# Fitting a nanobody to a universal stress protein

How do you grip a surface that mixes greasy side chains with charges of both signs? This site on a universal stress protein from Methanobacteriales offers a hydrophobic strand, flanked by charged helices and a loop. A binder must cover the nonpolar groups while replacing the hydrogen bonds that polar groups make with water.

Every structure and change in binding described here is a computed prediction, with nothing measured.

Target: MFNTIMVPTDGSEYSQKAEDTALALAKKLDSTVVAVHIIDEKLIYPYEVLEEEGKSILHKVQEKGEEIGVKVDEILIVGSPTNDMAKITEKAGADLVVMSTHGKTGLERLIMGSVAESALKKIPVPVLLVKKG

Starting nanobody: EVQLVESGGGLVQPGRSLTLSCAASGFTVGINLMGWYRQAPGKQRELVAAIFRSSTNYADSVKGRFTISRDNAKNSIYLQMNSLRPEDTALYYCARGLDVRNRDDYDYWGQGTQVTVSS

Structure prediction before any mutation:
């Protein structure tokens, strides 16, 4: 149980707490972490900038995992955090999702309005929420 | 909801041309990884053509004959198929991939449209 732990991350301090929680849990369970960064399809920034930022964010998670002996796989997504999270979870092969309550990939992105509750319910595995304080 | 709806398939004679269309809803094709796949009976699905932003790529078997294109105003992608051959007979699928580092792994699929090239 919990062999593959997915952590969506935007590189913010909130996402970094979720990363650290996922890594600590994976170490104790001898699990793999899949770090996921989502380039929001609605952003208007130059794609090459967003791609380089995303690669850097994911690489830092891999480095943290390497330091403690946890395997970290990286997936860079172009899509929607609110609409594609279930498919992303499936793609990652995850049996647990660890996410922050804040940030672009966190719960607050998912719970802005009544539609967000439905989106969270679509995630097909257990979700561990990491609070900001 | 992400939806991909293919159209334009049919029965055509060898050497003729056909244009496939894929109408997308629930996302914007212009900034997403999109592809055309095909599957002949008894064979594995294979990538025919892909488009991501300004980059395109094609299977060797269709280079020079097929052209993938995008119309952002109609939120659609197309596959222009020229000089069709019997071996192009297949069910053609429109697909969207989420992982931009793995251009061979697609996540959303249409129902497919049949192309049959026969005398």
């Amino acid at each position: 149980m919990f062999n593959t732990i997915m952590v969506p991350t935007d590189g913010s301090e909130y996402s970094q707490k979720a990363e650290d929680t996922a890594l600590a849990l994976a170490k104790k369970l001898d699990s793999t972490v899949v770090a996921v960064h989502i380039i929001d399809e609605k952003l208007i920034y130059p794609y090459e900038v967003l791609e380089e930022e995303g690669k850097s964010i994911l690489h830092k998670v891999q480095e943290k995992g390497e330091e403690i002996g946890v395997k970290v796989d990286e997936i860079l997504i172009v899509g929607s955090p609110t609409n594609d999270m279930a498919k992303i979870t499936e793609k990652a092969g995850a049996d647990l999702v660890v996410m922050s309550t804040h940030g672009k990939t966190g719960l607050e992105r998912l719970i802005m309005g009544s539609v967000a509750e439905s989106a969270l319910k679509k995630i097909p595995v257990p979700v561990l929420l990491v609070k900001k304080g | 909801e992400v939806q991909l709806v293919e159209s334009g398939g049919g029965l055509v004679q060898p050497g003729r041309s056909l244009t496939l269309s894929c109408a997308a809803s629930g996302f914007t094709v212009g900034i997403n990884l999109m592809g055309w796949y095909r599957q002949a009976p008894g064979k594995q699905r294979e990538l025919v053509a892909a488009i991501f932003r300004s980059s395109t790529n094609y299977a060797d078997s269709v280079k020079g004959r097929f052209t993938i294109s995008r119309d952002n105003a109609k939120n659609s992608i197309y596959l222009q198929m020229n000089s069709l051959r019997p071996e192009d007979t297949a069910l053609y699928y429109c697909a969207r991939g989420l992982d931009v580092r793995n251009r061979d792994d697609y996540d959303y699929w249409g129902q497919g449209t049949q192309v049959t090239v026969s005398s």

Numbering is sequential along each chain, not by an antibody scheme. Initially, the binder's Leu98 and Val100 pair their backbones with target Val78 and Leu76, CDR1 meets target Glu41, and CDR2 rests against target Tyr47. Each variant is made from the baseline, the best design so far, and compared with it.

## The strand and its neighbouring lysines

Problem: Do T28H, L98M and V100Y strengthen predicted binding?

Solution: No, it gets far weaker. Binder Thr28 only grazes target Glu41, but Leu98 and Val100 supply the strand pairing and its hydrophobic cover. Disturbing them is a plausible cause, although the variant cannot be placed reliably and no substitution is isolated.

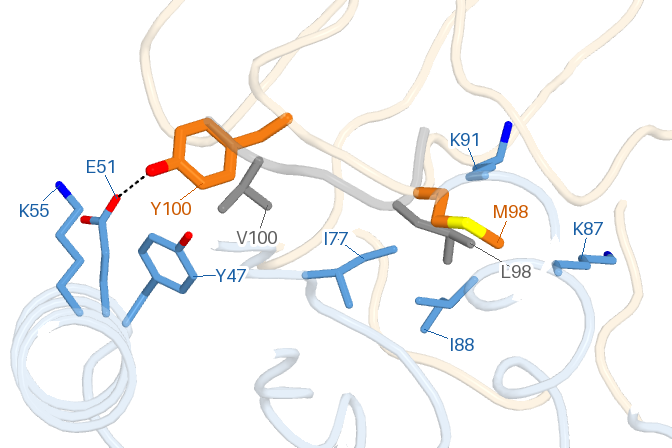
L98M and V100Y near target Tyr47, Ile77 and Lys87, with old side chains gray, new ones orange and target residues blue. These views use one predicted model apiece and draw its polar contacts as dashes; the discussion ignores those that don't recur across predictions.

Problem: Does D107G sacrifice predicted binding strength?

Solution: Yes, strength is sacrificed. Binder Asp107 lies against target Lys87 and forms a salt bridge with Lys91, whereas glycine offers only a backbone hydrogen bond to Lys87. Other contacts shift, and binder Leu98 loses its strand pairing, so the aspartate may also help position CDR3.

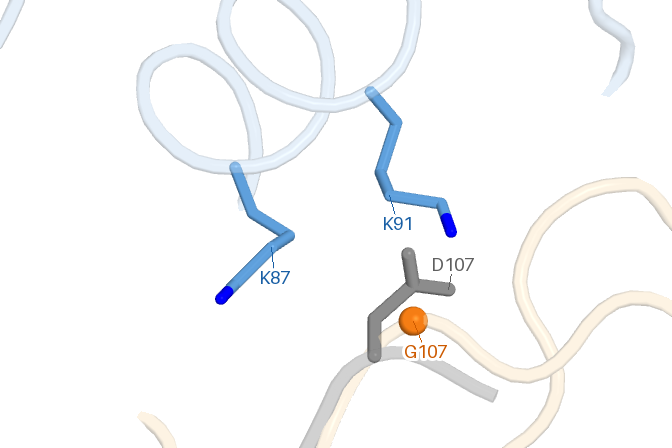
D107G beside target Lys87 and Lys91.

## Target Tyr47 and the acidic residues

Problem: Do L33R and F52M make this a better binder in the prediction?

Solution: Yes, they do, and both enter the baseline. Binder Met52 covers target Tyr47 as phenylalanine did, while position 33 has no lasting contact before or after. CDR1 gains packing from Ile31 to target Tyr47 and backbone hydrogen bonds to target Glu41 and Asn83. The loop may sit better, through either substitution.

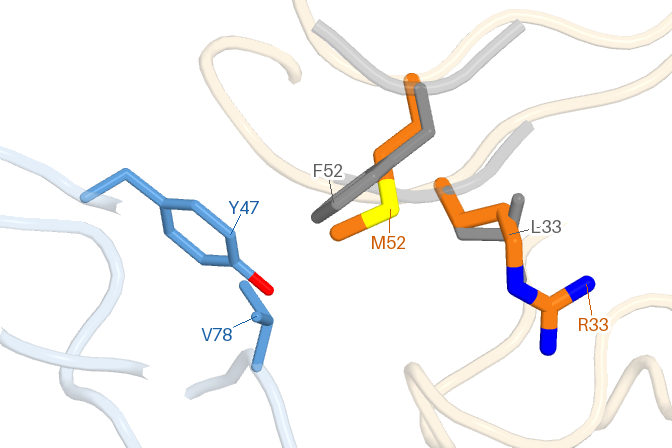
F52M and L33R with target Tyr47 and Val78.

Problem: How should the G26N, S54G, R96K variant rank against the baseline in modelled binding?

Solution: About level, so the baseline stays. Binder Lys96 keeps arginine's salt bridges to target Glu41 and Asp84, suggesting that either positive group serves. Binder position 54 remains out of steady contact, and Asn26 loses glycine's backbone hydrogen bond to target Asn83.

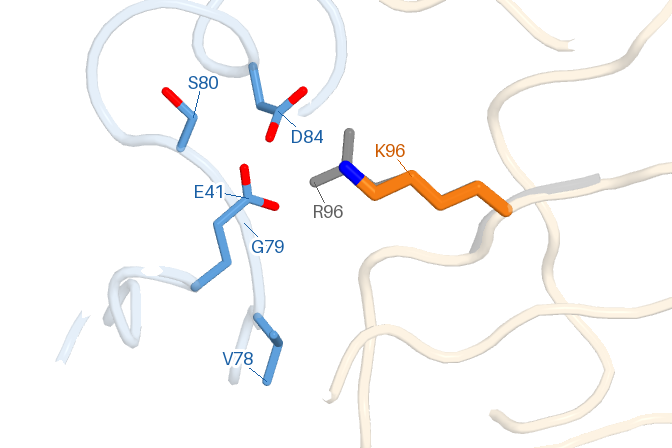
R96K near target Glu41, Val78 and Asp84.

Problem: Are R53Q and Y108F expected to strengthen binding?

Solution: No, it stays about the same, and neither is kept. Binder Gln53 still leans on target Tyr47 but lacks arginine's salt bridge to Glu48. Binder Phe108 stays against target Lys87 but, without a hydroxyl, cannot bond to Asp84. Neither polar contact seems essential here.

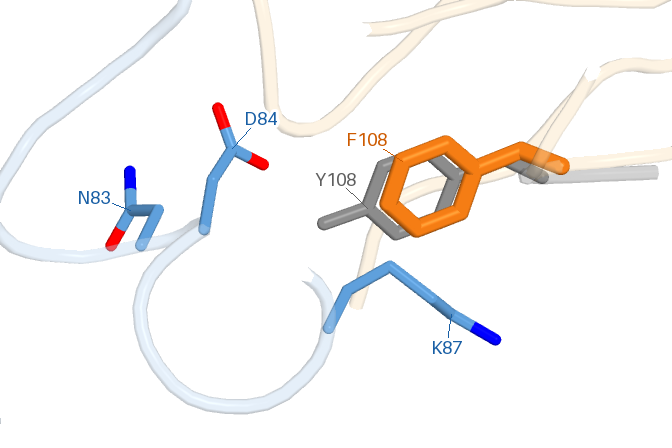
Y108F beside target Asn83, Asp84 and Lys87.

## Between strand and helix

Problem: Do F27L, T28S and L98V sacrifice computed binding strength?

Solution: Yes, a great deal, and no dependable pose emerges. In the baseline, binder Phe27 brushes target Glu41, the backbone of Thr28 bonds to it, and Leu98 nestles among target Ile77, Asp84, Lys87 and Lys91. Shorter, beta-branched valine may fill that space poorly, though the CDR1 substitutions could contribute.

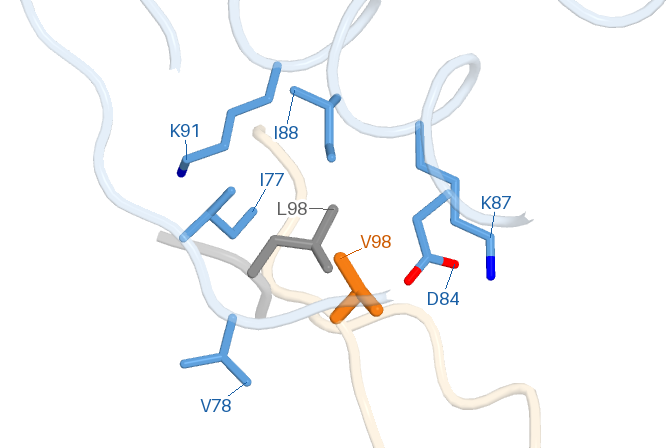
L98V among target Ile77, Asp84, Lys87 and Lys91.

Problem: Is D107Y predicted to make a better binder?

Solution: No, a worse one. Tyrosine spreads over target Ile77, Lys87, Ile88 and Lys91, but the salt bridge to Lys91 disappears, as do CDR1 backbone hydrogen bonds. Since glycine also falls short, charge probably matters more here than bulk.

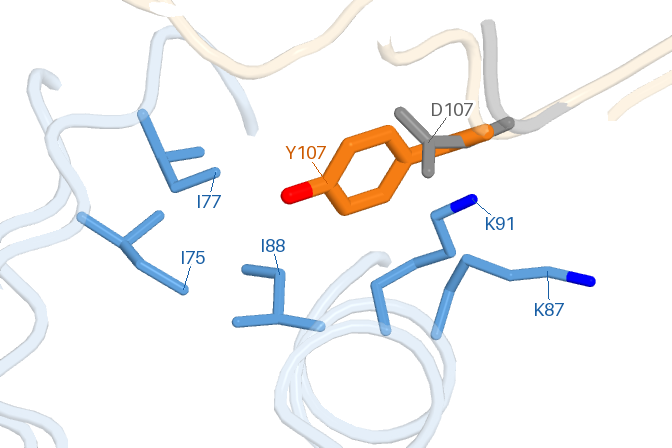
D107Y with target Ile77, Lys87, Ile88 and Lys91.

## The target's Glu41 loop and the adjoining helix

Problem: Where should the T28N, R53G, R101D variant rank in predicted binding?

Solution: Above the baseline, which it replaces. Where binder Thr28 bonded only to target Glu41, Asn28 pairs backbones with Glu41, lies along Lys42 and Leu43, and bonds to the Leu43 backbone. Binder Ile31 also reaches target Leu43 and Leu50.

Binder Gly53 largely releases target Tyr47 and Glu48. Binder Asp101 trades arginine's salt bridge with target Glu74 for one with Lys55, despite the like charge of Glu51 nearby. The closer loop fit is an attractive explanation, but the substitutions share the credit.

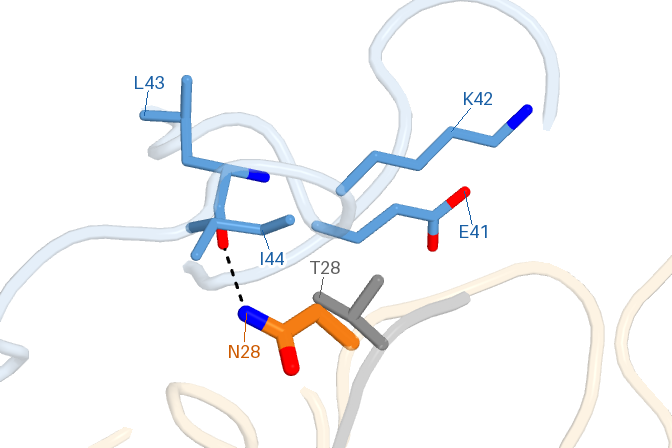
T28N beside target Glu41, Lys42 and Leu43, with the old binder laid onto the new pose.

Problem: Does R96K alone strengthen modelled binding?

Solution: Yes, it does, and it is carried forward. Both side chains form a salt bridge to target Glu41 and a hydrogen bond to the Val78 backbone, so the contacts do not explain the gain. The earlier level result involved companion substitutions and a different baseline, either of which could have masked a benefit.

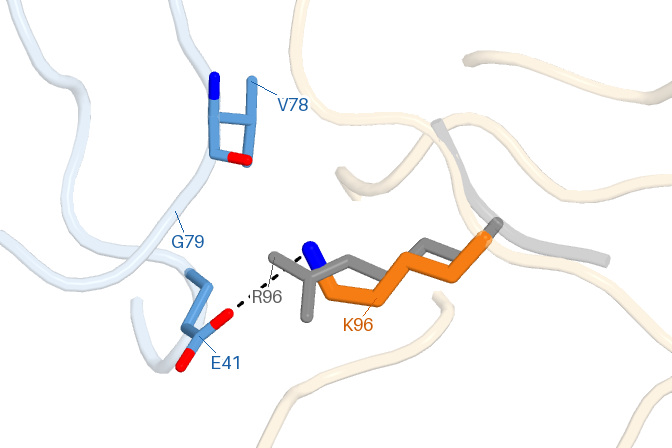
R96K with target Glu41, Val78 and Gly79.

Problem: Does G53R sacrifice predicted strength?

Solution: Yes, it does. Arginine regains its contact with target Tyr47 and its salt bridge to Glu48. However, binder Ser54 loses its hydrogen bonds to that glutamate, and Ile31 leaves target Leu50. Glycine may allow a closer approach that is worth more than the salt bridge.

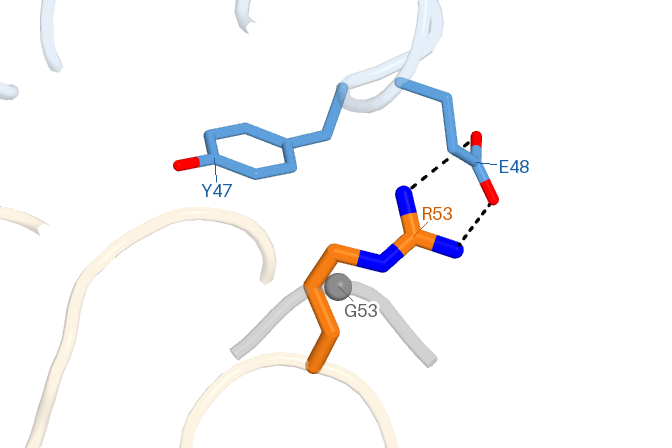
G53R beside target Tyr47 and Glu48.

Problem: Do I31L and N32V make a better binder, as computed?

Solution: No, a far worse one. Binder Leu31 keeps most of isoleucine's neighbours but misses target Val78, and valine cannot reproduce asparagine's hydrogen bond to the target Glu41 backbone. Binder Ser54 and Lys96 lose hydrogen bonds too, suggesting that a misfit in CDR1 spreads to the other loops.

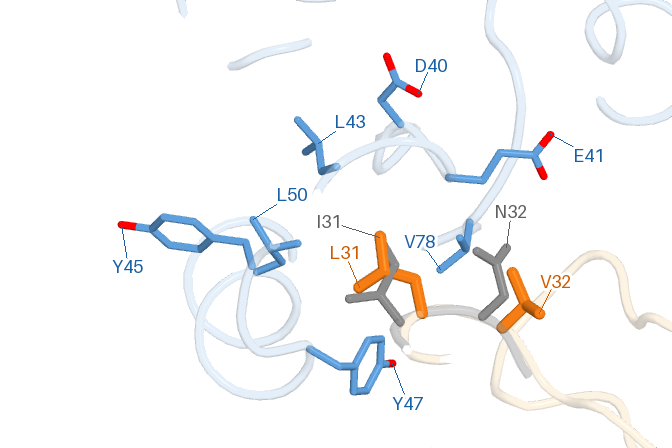
I31L and N32V near target Glu41, Leu43, Tyr47 and Val78.

## The hydrophobic patches

Problem: How should the L98E, Y108W variant rank in expected binding?

Solution: Far below the baseline, with no trustworthy placement on the target. Glutamate would put a negative charge where binder Leu98 touches target Ile77 and Asp84, and tryptophan lacks the hydroxyl that binder Tyr108 offers that aspartate. Burying charge beside an acid is the likelier cost, though the larger ring may also interfere.

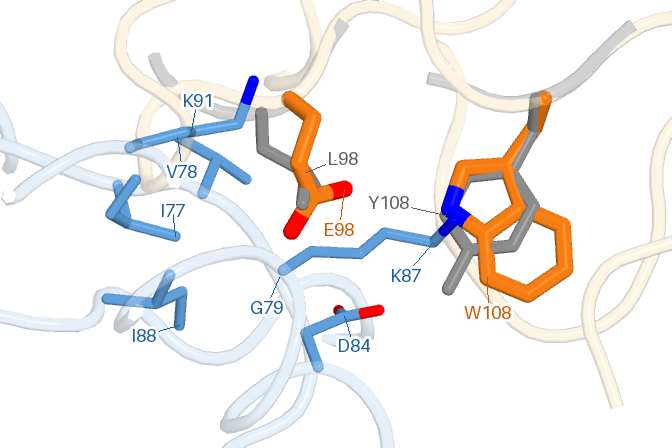
L98E and Y108W near target Ile77, Asp84 and Lys87, with the variant laid onto the earlier design's pose.

Problem: Does M52W strengthen predicted binding?

Solution: No, it is about unchanged, and methionine stays. Either side chain rests on target Tyr47, although with tryptophan, binder Val100 loses touch with that ring. Position 52 appears to accept several large hydrophobic residues without rewarding extra size.

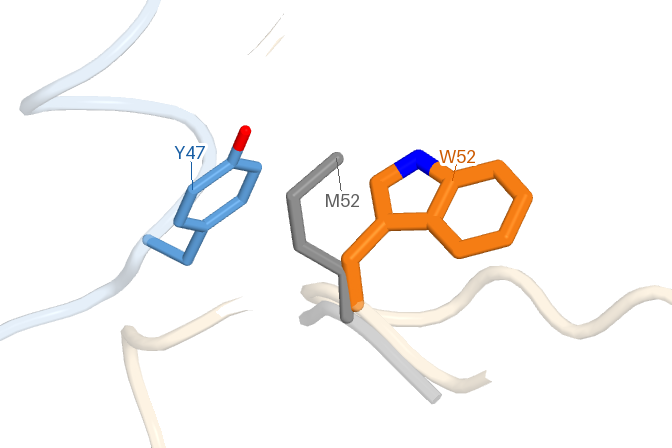
M52W beside target Tyr47.

Problem: Do I31H, D99M and D105W sacrifice modelled strength?

Solution: Yes, heavily, and the pose becomes uncertain. In the baseline, binder Ile31 fits among target Glu41, Leu43, Tyr47, Leu50 and Val78. Binder Asp99 skims the strand, and Asp105 forms a salt bridge with target Lys91. A polar ring in a mostly greasy pocket could be responsible, as could the lost negative charges.

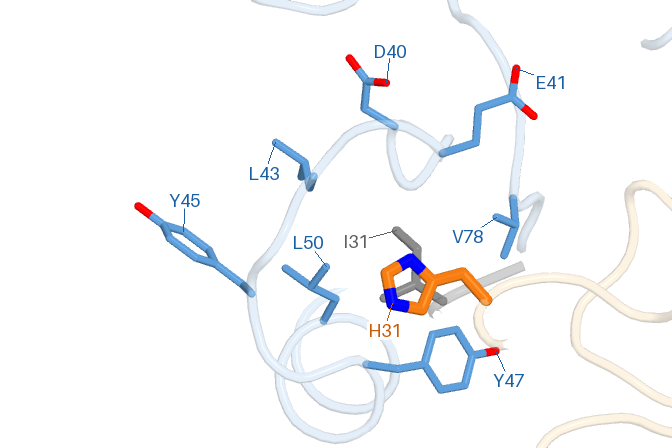
I31H among target Glu41, Leu43, Tyr47, Leu50 and Val78.

## The loop and strand together

Problem: Are N32H and L98F predicted to make a better binder?

Solution: No, a much worse one. Binder His32 bonds to target Glu41, though no longer to its backbone, while Phe98 keeps leucine's contacts and adds target Ile88. Yet binder Phe27 and Asn28 lose contacts with the target loop. The larger rings may gain local packing by displacing CDR1.

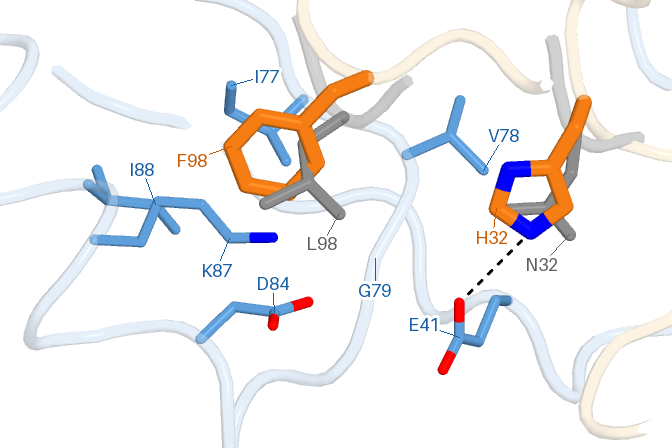
L98F and N32H with target Glu41, Ile77, Val78 and Ile88.

Problem: Where does the N28E, D99L variant rank in computed binding?

Solution: Far below the baseline. Binder Leu99 reaches target Lys91, where aspartate had only light contact with the strand. But Glu28 gives up asparagine's hydrogen bonds and merely brushes target Glu41 and Lys42, while binder Phe27 and Ile31 lose their hold on that loop. Repulsion between the glutamates is a plausible cause.

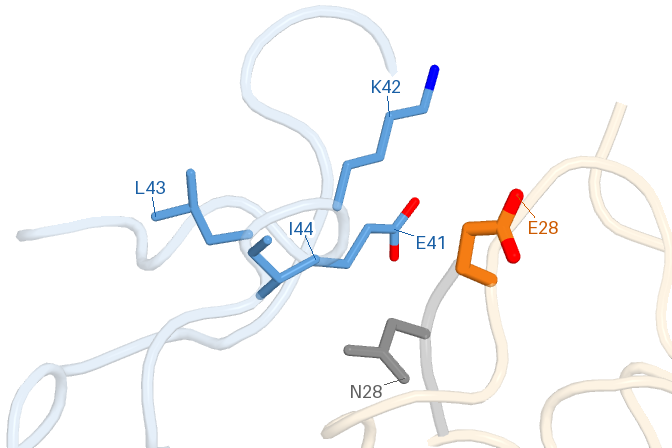
N28E beside target Glu41, Lys42 and Leu43.

## The whole interface

The best design carries T28N, L33R, F52M, R53G, R96K and R101D. Its interface is confidently modelled, and it is predicted to bind far better than the starting nanobody.

Final nanobody: EVQLVESGGGLVQPGRSLTLSCAASGFNVGINRMGWYRQAPGKQRELVAAIMGSSTNYADSVKGRFTISRDNAKNSIYLQMNSLRPEDTALYYCAKGLDVDNRDDYDYWGQGTQVTVSS

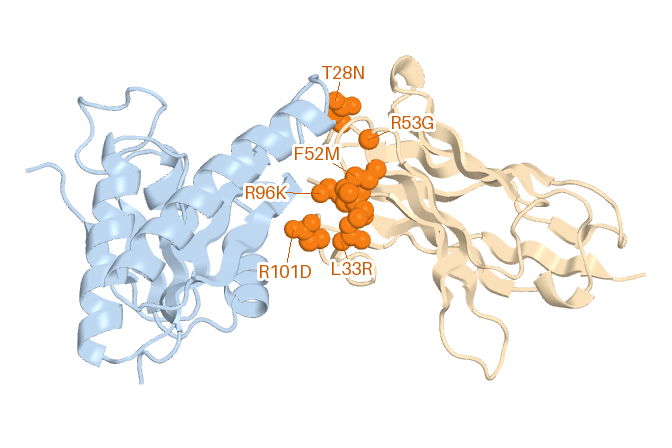
The final complex, with the target pale blue, the binder pale orange and side chains that differ from the start as orange spheres.

What, then, does this target want? Along its strand, the predictions favor backbone pairing from binder Leu98 and Val100, with moderately sized aliphatic side chains. At its Glu41 loop, they favor neutral hydrogen bonding from binder Asn28 and Asn32 around a hydrophobic Ile31.

Around this core, they favor matched charges: binder Lys96 for target Glu41, binder Asp101 for target Lys55, and binder Asp105 and Asp107 for target Lys91. CDR2 does well with a hydrophobic residue at 52 and glycine at 53. Single substitutions directly support Gly53, Lys96 and Asp107, while most other preferences are inferred from contacts and grouped changes.

The predictions discourage removing the charge at binder position 107, restoring arginine at 53, or disturbing Ile31, Asn32 or Leu98, although those three were only ever changed alongside other substitutions. Extra packing or a new salt bridge tends to be a poor trade when it costs hydrogen bonds elsewhere.